# Designing a minibinder against ThiS adenylyltransferase

A lone methionine sits among the arginines, lysines and leucines of one surface patch on the sulfur carrier protein ThiS adenylyltransferase from Pseudomonadota. That patch is the target of a 90-residue helical minibinder. All structures and binding changes here are computational predictions, not laboratory observations.

Target sequence: MESPTAAFDYFTAFQRNLGFLTRAEQEKLRHARVAIAGLGGTGGAQVHALCRMGIGAFSLADPDVFELVNFNRQIGATMNSIGRAKTAVMAELVHSINPEADVRLFANGVSPENIAAFLDGVDVVVDSLDFYCFRERFLLYRSARERGIWVITSPPLGFGYTLLVFDPKGMSFEDYFAFEEGMSEFELSVSLIAGIAPRPWLMQYQTQGGLDPKGHRLPSVGAAPFMIAGVIATEVMNLLTRRQPSIAVPELIQFDALLRRFRRARYRWGMRGPIQRLKIALLRRKLPH

Starting binder: MREDLADFFDEDDAEYYEEIADFFAEYIGEDGKLNAEKLVRDLSENMEEMLEVVRDFFPDEETRRRFYRLMAKFMRRNGVSEEFIREFSE

The predicted pose of the binder on its target:
């Protein structure tokens, strides 16, 4: 018995976006390329959400395979995907939704050798690199800025997130986080934490256990990546369509769903401000070496 | 300076000594003197942010008061006016 073959039609597939997106705006998404660096904790859910919004082109970078330990939070992690490259699994997901999508894979992650290709034709970059990927993150942000490309990141923080949007003409990644040449991995980690959690609300409910700084493992729950996916997809749409002015660093948004707190804030000097330097000193005391 | 100040504080008041000393060190010039004008300006212009940091790191009122007391001791030793110290510690 043969089933009828359904032909893919883009506007049929995404028609329910109409009414919140104009047809012209949906066409902008159809012809946009989003680069996602990191497909682990938050990146996979972000790819999925962007695909359902109708983004038509993706550049995906991640050097890892899916493992059972990913199951609590990573959308591509299933019993059928253990041991498979994250880039390959996420490309299959994209094409299962939009077979016309143009997907480029960078299965060795981002590197000096591939960064030009990774960013080629890219309209927006999403940083979903793991916390400890400092070298890759510096490369990504510097290369995107040189090319006039916006970078968005939304780190998961317990049951919440921070939304950080980097305008290539605005405050740089290094200036916001107060990164200096010669910082140790610990110093980089403290500065990164200070900037991704301007108010560290999660300290009110974070428990002992699950931390493995030497193994580069931090607690992460699945609720945050799903919230972040929607937030990132909305911000990408806004950057492409210019519906609203962007809230760019040093302006930012924090949200915590457990504590029910929302904050729009501005740190005039990022983490280099005098009060933020005191916060960084206090963080050094609290964080394991 | 930092080692001398450690002798100045009792055990309870010294809990955050190194962190506070590092903060004040940013205001000490090549001549070894505190730039009290810059310190007062930075704290005054950023007081709301300071309150946020203190509340986030010290939710207990007694611990917050000890932290502010230690800050005040550093300011006083380094010539910041009593008027500002009183306002800051409020």
């Amino acid at each position: 018995m043969e089933s009828p073959t359904a032909a893919f039609d883009y506007f049929t597939a995404f028609q329910r976006n109409l009414g919140f997106l104009t047809r012209a705006e949906q066409e902008k998404l159809r012809h946009a390329r989003v680069a996602i660096a990191g497909l682990g904790g938050t990146g996979g859910a972000q790819v999925h959400a962007l695909c359902r919004m109708g983004i038509g082109a993706f550049s995906l970078a991640d050097p890892d395979v899916f493992e059972l330990v990913n199951f609590n939070r990573q959308i591509g992690a299933t019993m059928n995907s253990i041991g498979r490259a994250k880039t390959a699994v996420m490309a299959e997901l994209v094409h299962s939704i939009n077979p016309e999508a143009d997907v480029r894979l960078f299965a060795n992650g981002v590197s000096p050798e591939n960064i030009a290709a990774f960013l080629d034709g890219v309209d927006v970059v999403v940083d979903s690199l793991d916390f400890y990927c400092f070298r890759e993150r510096f490369l990504l942000y510097r290369s995107a800025r040189e090319r006039g490309i916006w970078v968005i990141t939304s780190p998961p923080l317990g049951f919440g997130y921070t939304l950080l949007v980097f305008d290539p003409k605005g405050m740089s990644f290094e200036d916001y986080f107060a990164f200096e040449e010669g910082m140790s991995e610990f110093e980089l980690s403290v500065s990164l934490i200070a900037g991704i959690a301007p108010r560290p609300w999660l300290m009110q409910y974070q428990t002992q256990g699950g931390l493995d700084p030497k193994g580069h493992r931090l607690p992460s729950v699945g609720a945050a990546p799903f919230m972040i996916a929607g937030v990132i997809a909305t911000e990408v749409m806004n950057l492409l369509t210019r519906r609203q002015p962007s809230i760019a660093v040093p302006e930012l948004i924090q949200f915590d769903a457990l504590l029910r707190r929302f904050r729009r804030a501005r740190y005039r000097w990022g983490m280099r401000g005098p009060i933020q330097r005191l916060k960084i000193a206090l963080l050094r005391r609290k964080l394991p070496h | 300076m930092r080692e001398d100040l450690a002798d100045f504080f009792d055990e309870d008041d010294a809990e955050y000594y190194e962190e506070i000393a590092d903060f004040f060190a940013e205001y000490i010039g090549e001549d070894g003197k505190l730039n009290a004008e810059k310190l007062v300006r930075d704290l005054s212009e950023n007081m709301e942010e300071m309150l946020e940091v203190v509340r986030d790191f010290f939710p207990d009122e007694e611990t917050r008061r000890r932290f502010y007391r230690l800050m005040a001791k550093f300011m006083r030793r380094n010539g910041v006016s009593e008027e500002f110290i009183r306002e800051f510690s409020e």

The methionine, M203, lies near R199 and P200 in a target loop, beside a target helix running from P274 to K286. The binder meets this site mainly with its helices 2 and 3. Each variant is made from the running best and compared with it. Changed residues always belong to the binder, and the partners named for them belong to the target.

## Around the target's leucines

Q: F67, in binder helix 4, only grazes the target's L278. What does F67Y do?

A: The variant scores far below the starting design and has no reliable docked position. So faint a contact does not explain this. The added hydroxyl may disturb the binder's own packing.

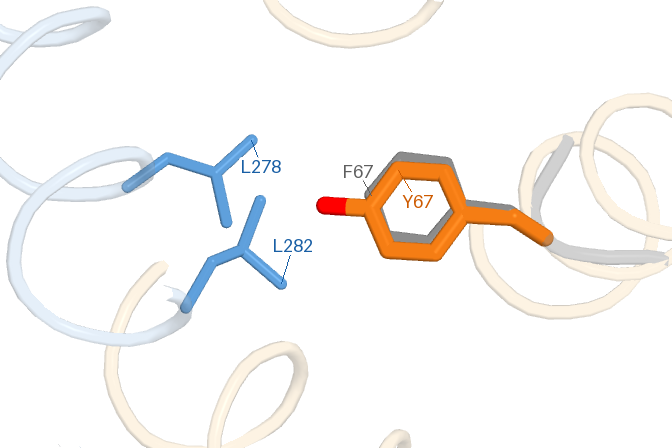
F67Y is laid onto the earlier pose near L278 and L282, with the old side chain gray, the new one orange and target residues blue. Here and below, any dashes link polar atoms that lie close in one sampled model; the text counts only contacts that most of the models share.

Q: F57, in helix 3, rests against P200, M203, K279, L282, L283 and K286. How does F57K fare?

A: It scores far below the running best, with no dependable pose. Lysine probably fails to fill this largely nonpolar pocket, and it brings positive charge toward K279 and K286.

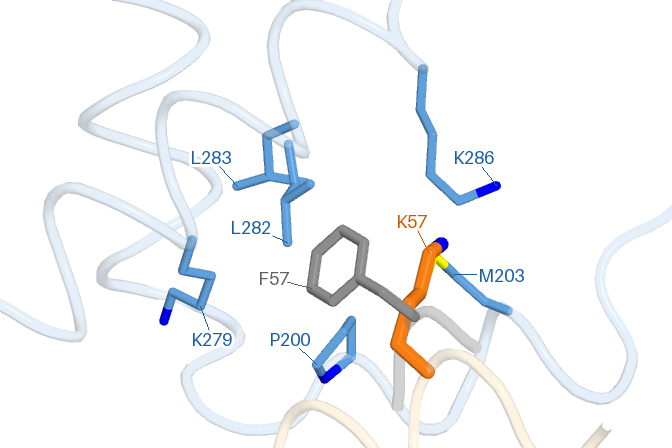
F57K is laid onto the earlier pose among P200, M203, K279, L282, L283 and K286.

## Along the target helix

Q: In helix 2, E15 forms a salt bridge and a backbone hydrogen bond with R285, while F23 lies on P274 and L278. In helix 3, D42 touches P274, and E52 pairs with R199 and R263. What follows from E15I, F23M, D42N and E52K together?

A: The combination scores far below the running best, and the binder docks differently. I15 now meets R268 and W269, M23 meets I275, L278 and K279, and neither N42 nor K52 keeps a steady partner. Losing three acids opposite a basic surface is a plausible cause, though no single change can be blamed.

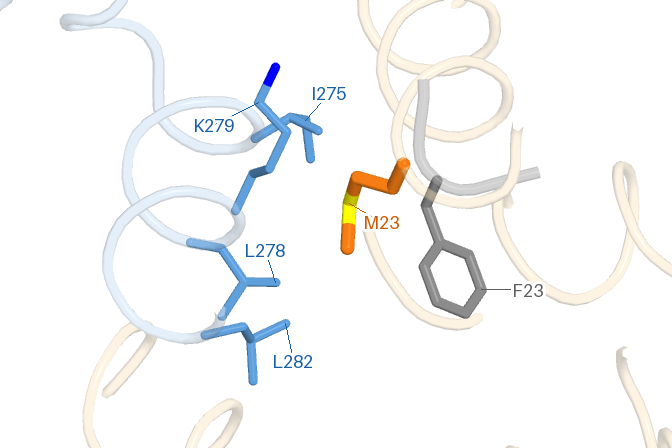
F23M is shown near I275, L278, K279 and L282, with the old binder laid onto the new pose.

Q: Y16 leans on R285. E19 lies against A281, L282 and R285, also forming a salt bridge with that arginine. F23 covers P274 and L278, and V53 in helix 3 touches I275 and K279. What about Y16K, E19V, F23W and V53T?

A: This variant scores above the starting design and becomes the running best, so all four changes carry forward. W23 hydrogen-bonds to the backbone of P274 and lies against R277 and L278. V19 keeps its three neighbors without the salt bridge, and T53 keeps both of its own. K16 has no steady contact, and E49 stops packing against Q276. Tryptophan's ring NH and valine's nonpolar surface may suit this helix face, but their contributions cannot be separated.

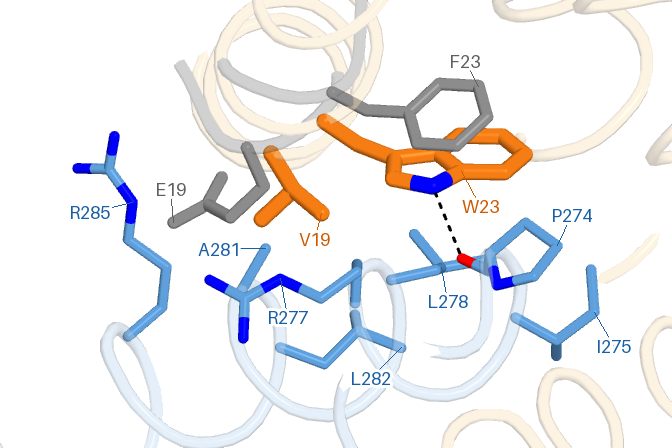
E19V and F23W are shown with P274, I275, R277, L278, A281, L282 and R285.

## The M203 pocket and the site's edges

Q: In the new running best, F57 still touches P200, M203, K279, L282, L283 and K286. What does F57K do in this setting?

A: Again it scores far below the running best, without a trustworthy pose. The changes elsewhere apparently cannot make up for a charge in place of this ring.

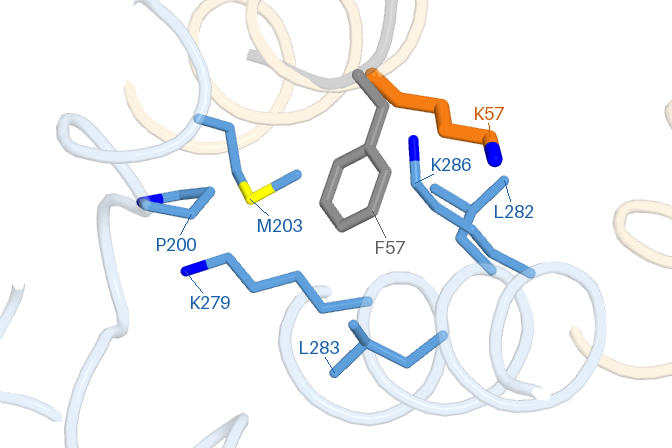
F57K is shown with P200, M203, K279, L282, L283 and K286.

Q: E15 now only brushes R285. What happens with the shorter acid of E15D?

A: The variant scores about level with the running best, and E15 stays. D15 also just brushes R285, so side-chain length seems to matter little for this marginal contact.

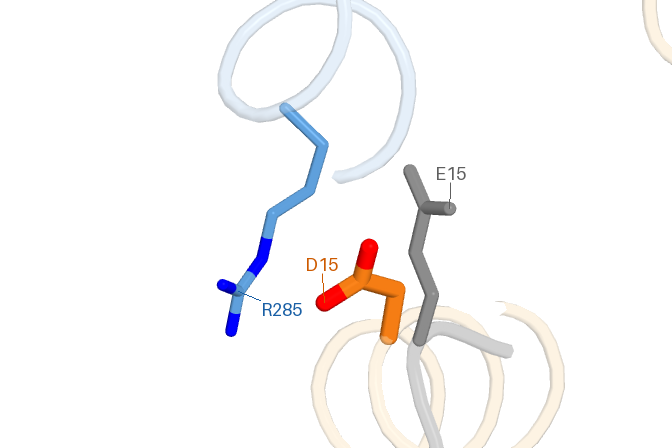
E15D is shown beside R285.

Q: How does F57R fare in place of the ring that spans P200, M203 and the target helix?

A: It scores far below the running best, and no convincing complex emerges. Arginine has a flat end, but like lysine it is positive, which probably suits neither the nonpolar pocket nor the lysines bordering it.

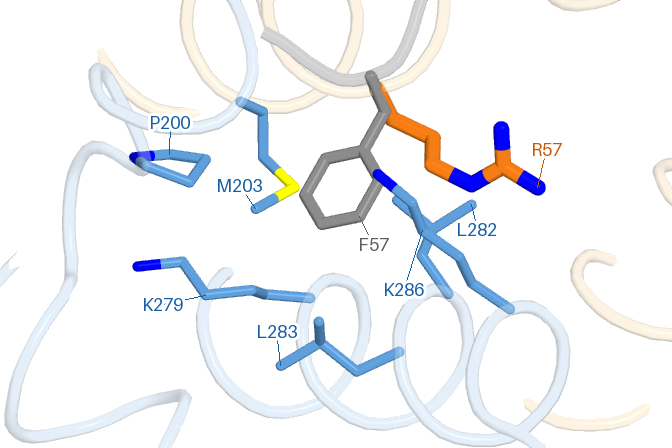
F57R is shown with P200, M203, K279, L282, L283 and K286.

Q: W23 contacts P274, R277 and L278, and Y27 in the same helix grazes P274. E52 pairs with R199 and R263, and F57 occupies the M203 pocket. What comes of W23R, Y27R, E52S and F57Y?

A: Together they score far below the running best and leave the pose uncertain. Adding two arginines and removing an acid likely works against this basic site. The variant cannot tell us how tyrosine alone would do at position 57.

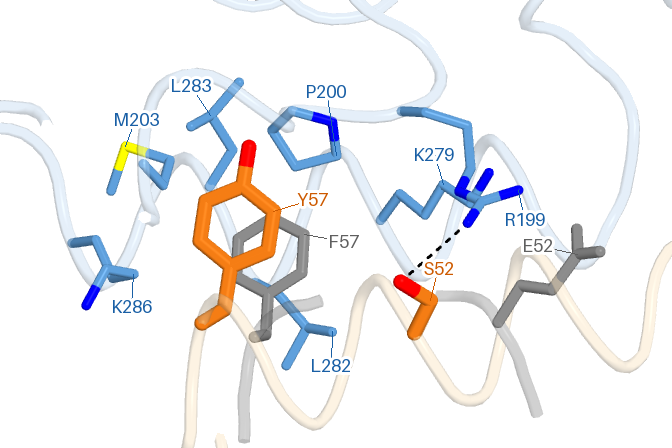
F57Y and E52S are shown with R199, P200, M203, K279, L282, L283 and K286.

Q: F58, in the loop after helix 3, rests on L282. What is the effect of F58Y?

A: It scores above the running best and takes its place. Y58 still rests on L282. Elsewhere, E15 gains packing on R285 and T53 on L278, while E49 leaves Y267, E52 loses its bridge to R263, and D56 stops packing on R199. The hydroxyl has no evident target partner, so the gain may reflect a small shift in how the binder sits.

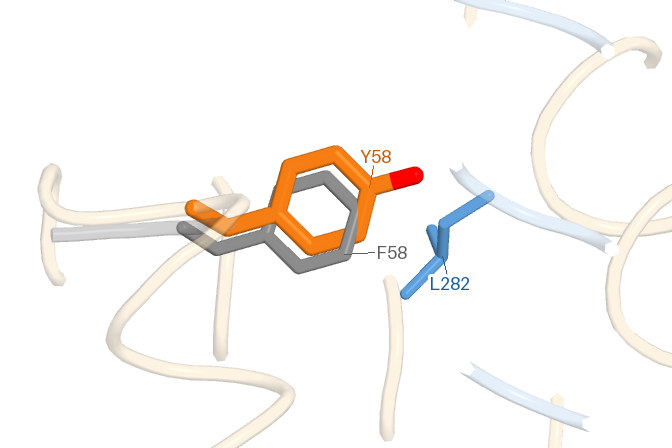
F58Y is shown beside L282.

## The two ends of the target helix

Q: W23 hydrogen-bonds to the P274 backbone and covers R277 and L278. What does W23G do?

A: The variant scores below the running best. G23 makes only faint contact with R277, L278 and A281, and T53 loses L278, although E49 regains Y267 and F67 reaches L282. Glycine gives up both the ring and its hydrogen bond, and may also loosen helix 2.

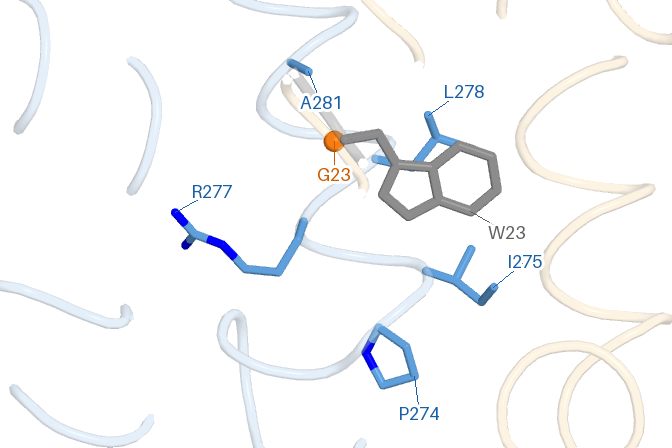
W23G is shown with P274, I275, R277, L278 and A281.

Q: F57 sits among P200, M203, K279, L282, L283 and K286. How does F57W compare?

A: Tryptophan scores above phenylalanine, making this variant the running best. W57 keeps all those neighbors except K279, which now forms a salt bridge with E49. That glutamate loses its hydrogen bond to Q276, while E18 gains contact with R285 and E52 recovers its bridge to R263. The larger ring probably fills the pocket more fully, and the rearranged charge pairs may help.

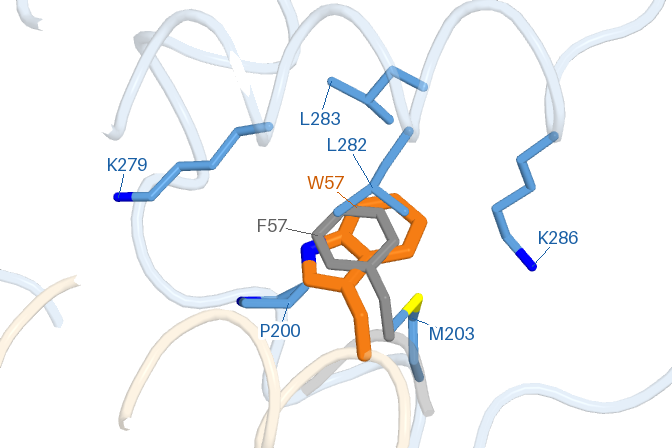
F57W is shown with P200, M203, K279, L282, L283 and K286.

## Helix 5 and the face toward P274 and I275

Q: I85, in helix 5, has no steady contact with the target. What about I85T?

A: It scores roughly even with the running best and is not kept. T85 has no lasting target partner either, which likely explains the indifference.

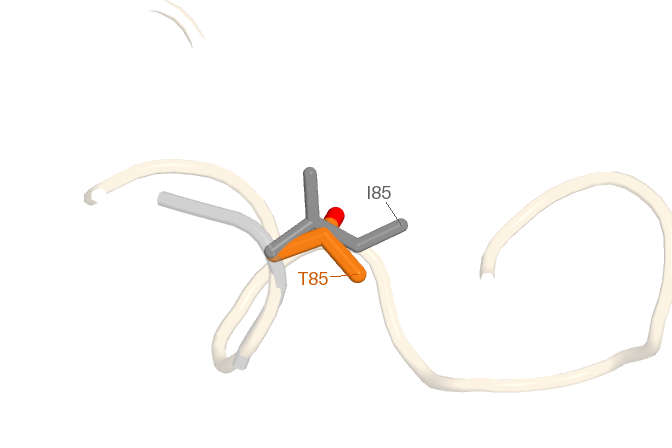
I85T is shown, with no target residue close enough to draw.

Q: W23 contacts P274, R277 and L278, Y27 grazes P274, D42 touches P274, and M50 in helix 3 lies on I275. What do W23A, Y27I, D42E and M50I do?

A: The set scores far below the running best, with no settled binding position. Losing the tryptophan probably contributes, but glycine alone there was less damaging, so the other changes likely play a part.

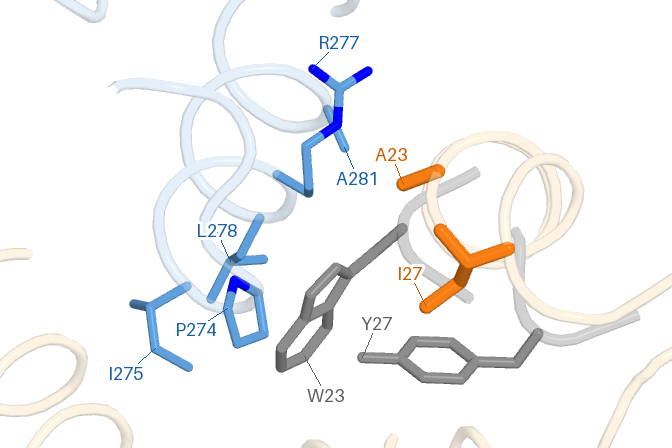
W23A and Y27I are laid onto the earlier pose near P274, I275, R277, L278 and A281.

Q: S89, also in helix 5, has no regular target partner. Does S89V matter?

A: The two designs score about the same, and S89 remains. V89 likewise stays out of the interface, so its nonpolar surface presumably has nothing on the target to cover.

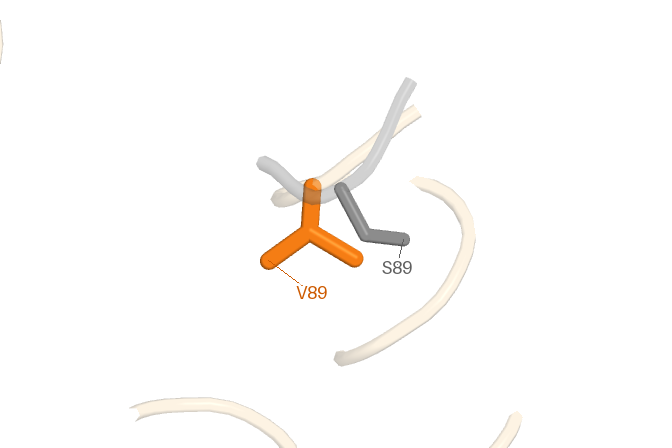
S89V is shown, with no target residue near enough to include.

## Helix 3 and its partners

Q: E49 lies against I275 and forms a salt bridge with K279. What happens with E49P?

A: This variant scores far below the running best. P49 still touches I275, but the salt bridge is gone. Proline also lacks a backbone NH, so it may distort the helix that carries much of the interface.

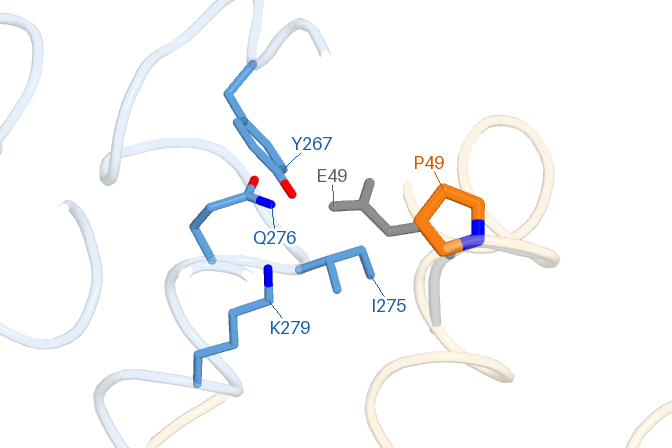
E49P is shown with Y267, I275, Q276 and K279.

Q: W23 contacts P274, R277 and L278, M50 touches I275, W57 occupies the M203 pocket, and E87 in helix 5 has no steady partner. How do W23F, M50F, W57F and E87R fare?

A: They score below the running best. F23 retains only L278, F50 touches I275 and L278, F57 keeps the tryptophan's neighbors, and R87 makes no lasting contact. E49 regains its hydrogen bond to Q276, but E52 loses its bridge to R263. The result fits a preference for both tryptophans, though it isolates neither.

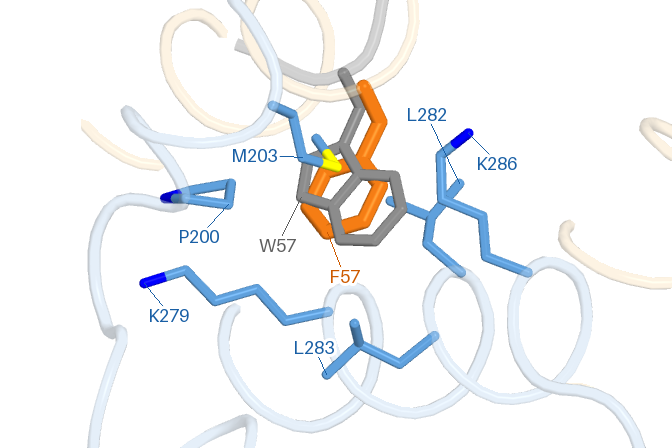
W57F is shown with P200, M203, K279, L282, L283 and K286.

Q: E52 lies against R199 and forms salt bridges with it and R263. What does the charge reversal E52R do?

A: It scores below the running best. R52 still touches R199 but places positive charge close to both target arginines, probably turning attraction into repulsion.

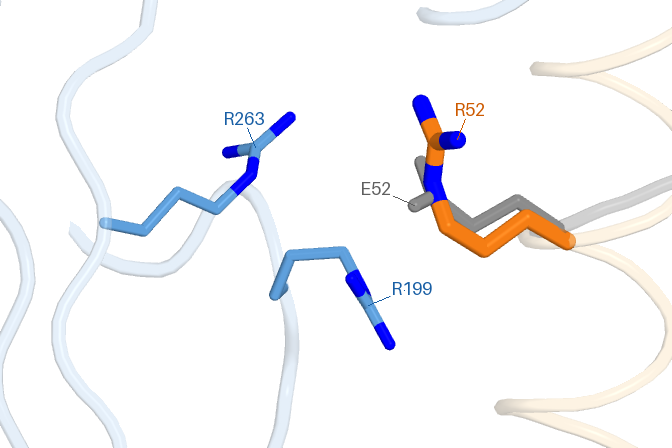
E52R is shown with R199 and R263.

## What this target wants

The best design overall carries Y16K, E19V, F23W, V53T, F57W and F58Y. It scores far above the starting design, and its interface is predicted with confidence.

Final binder: MREDLADFFDEDDAEKYEVIADWFAEYIGEDGKLNAEKLVRDLSENMEEMLETVRDWYPDEETRRRFYRLMAKFMRRNGVSEEFIREFSE

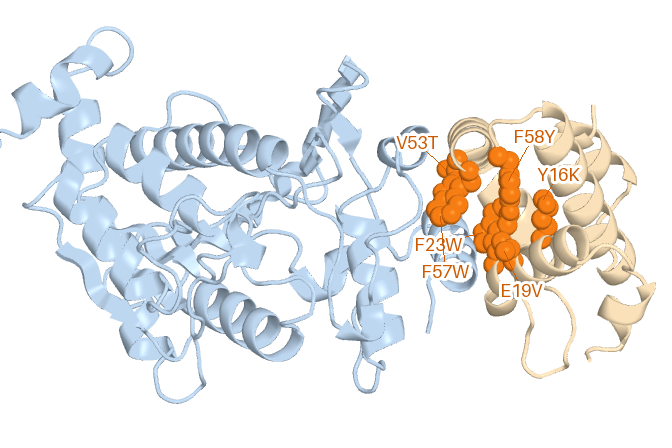
The whole final complex shows the target in pale blue and the binder in pale orange, with side chains that differ from the start as orange spheres.

The predictions favor a large aromatic ring at binder position 57, with tryptophan the best of those tried, against the target's P200, M203, L282 and L283. They also favor tryptophan at 23, where it can cover L278 and hydrogen-bond to the P274 backbone, and tyrosine over phenylalanine at 58, beside L282. The binder's V19, M50 and T53 complete the packing along the target helix, though none is tested alone.

Around this core, the modelled interface uses binder acids to meet the target's positive charges: E52 with R199 and R263, D56 with R199, E49 with K279, and E18 and D22 with R285. The predictions argue against positive charge at 57 or 52, glycine at 23, proline at 49 and, in the starting design, tyrosine at 67. The single changes tried at 15, 85 and 89 make little predicted difference.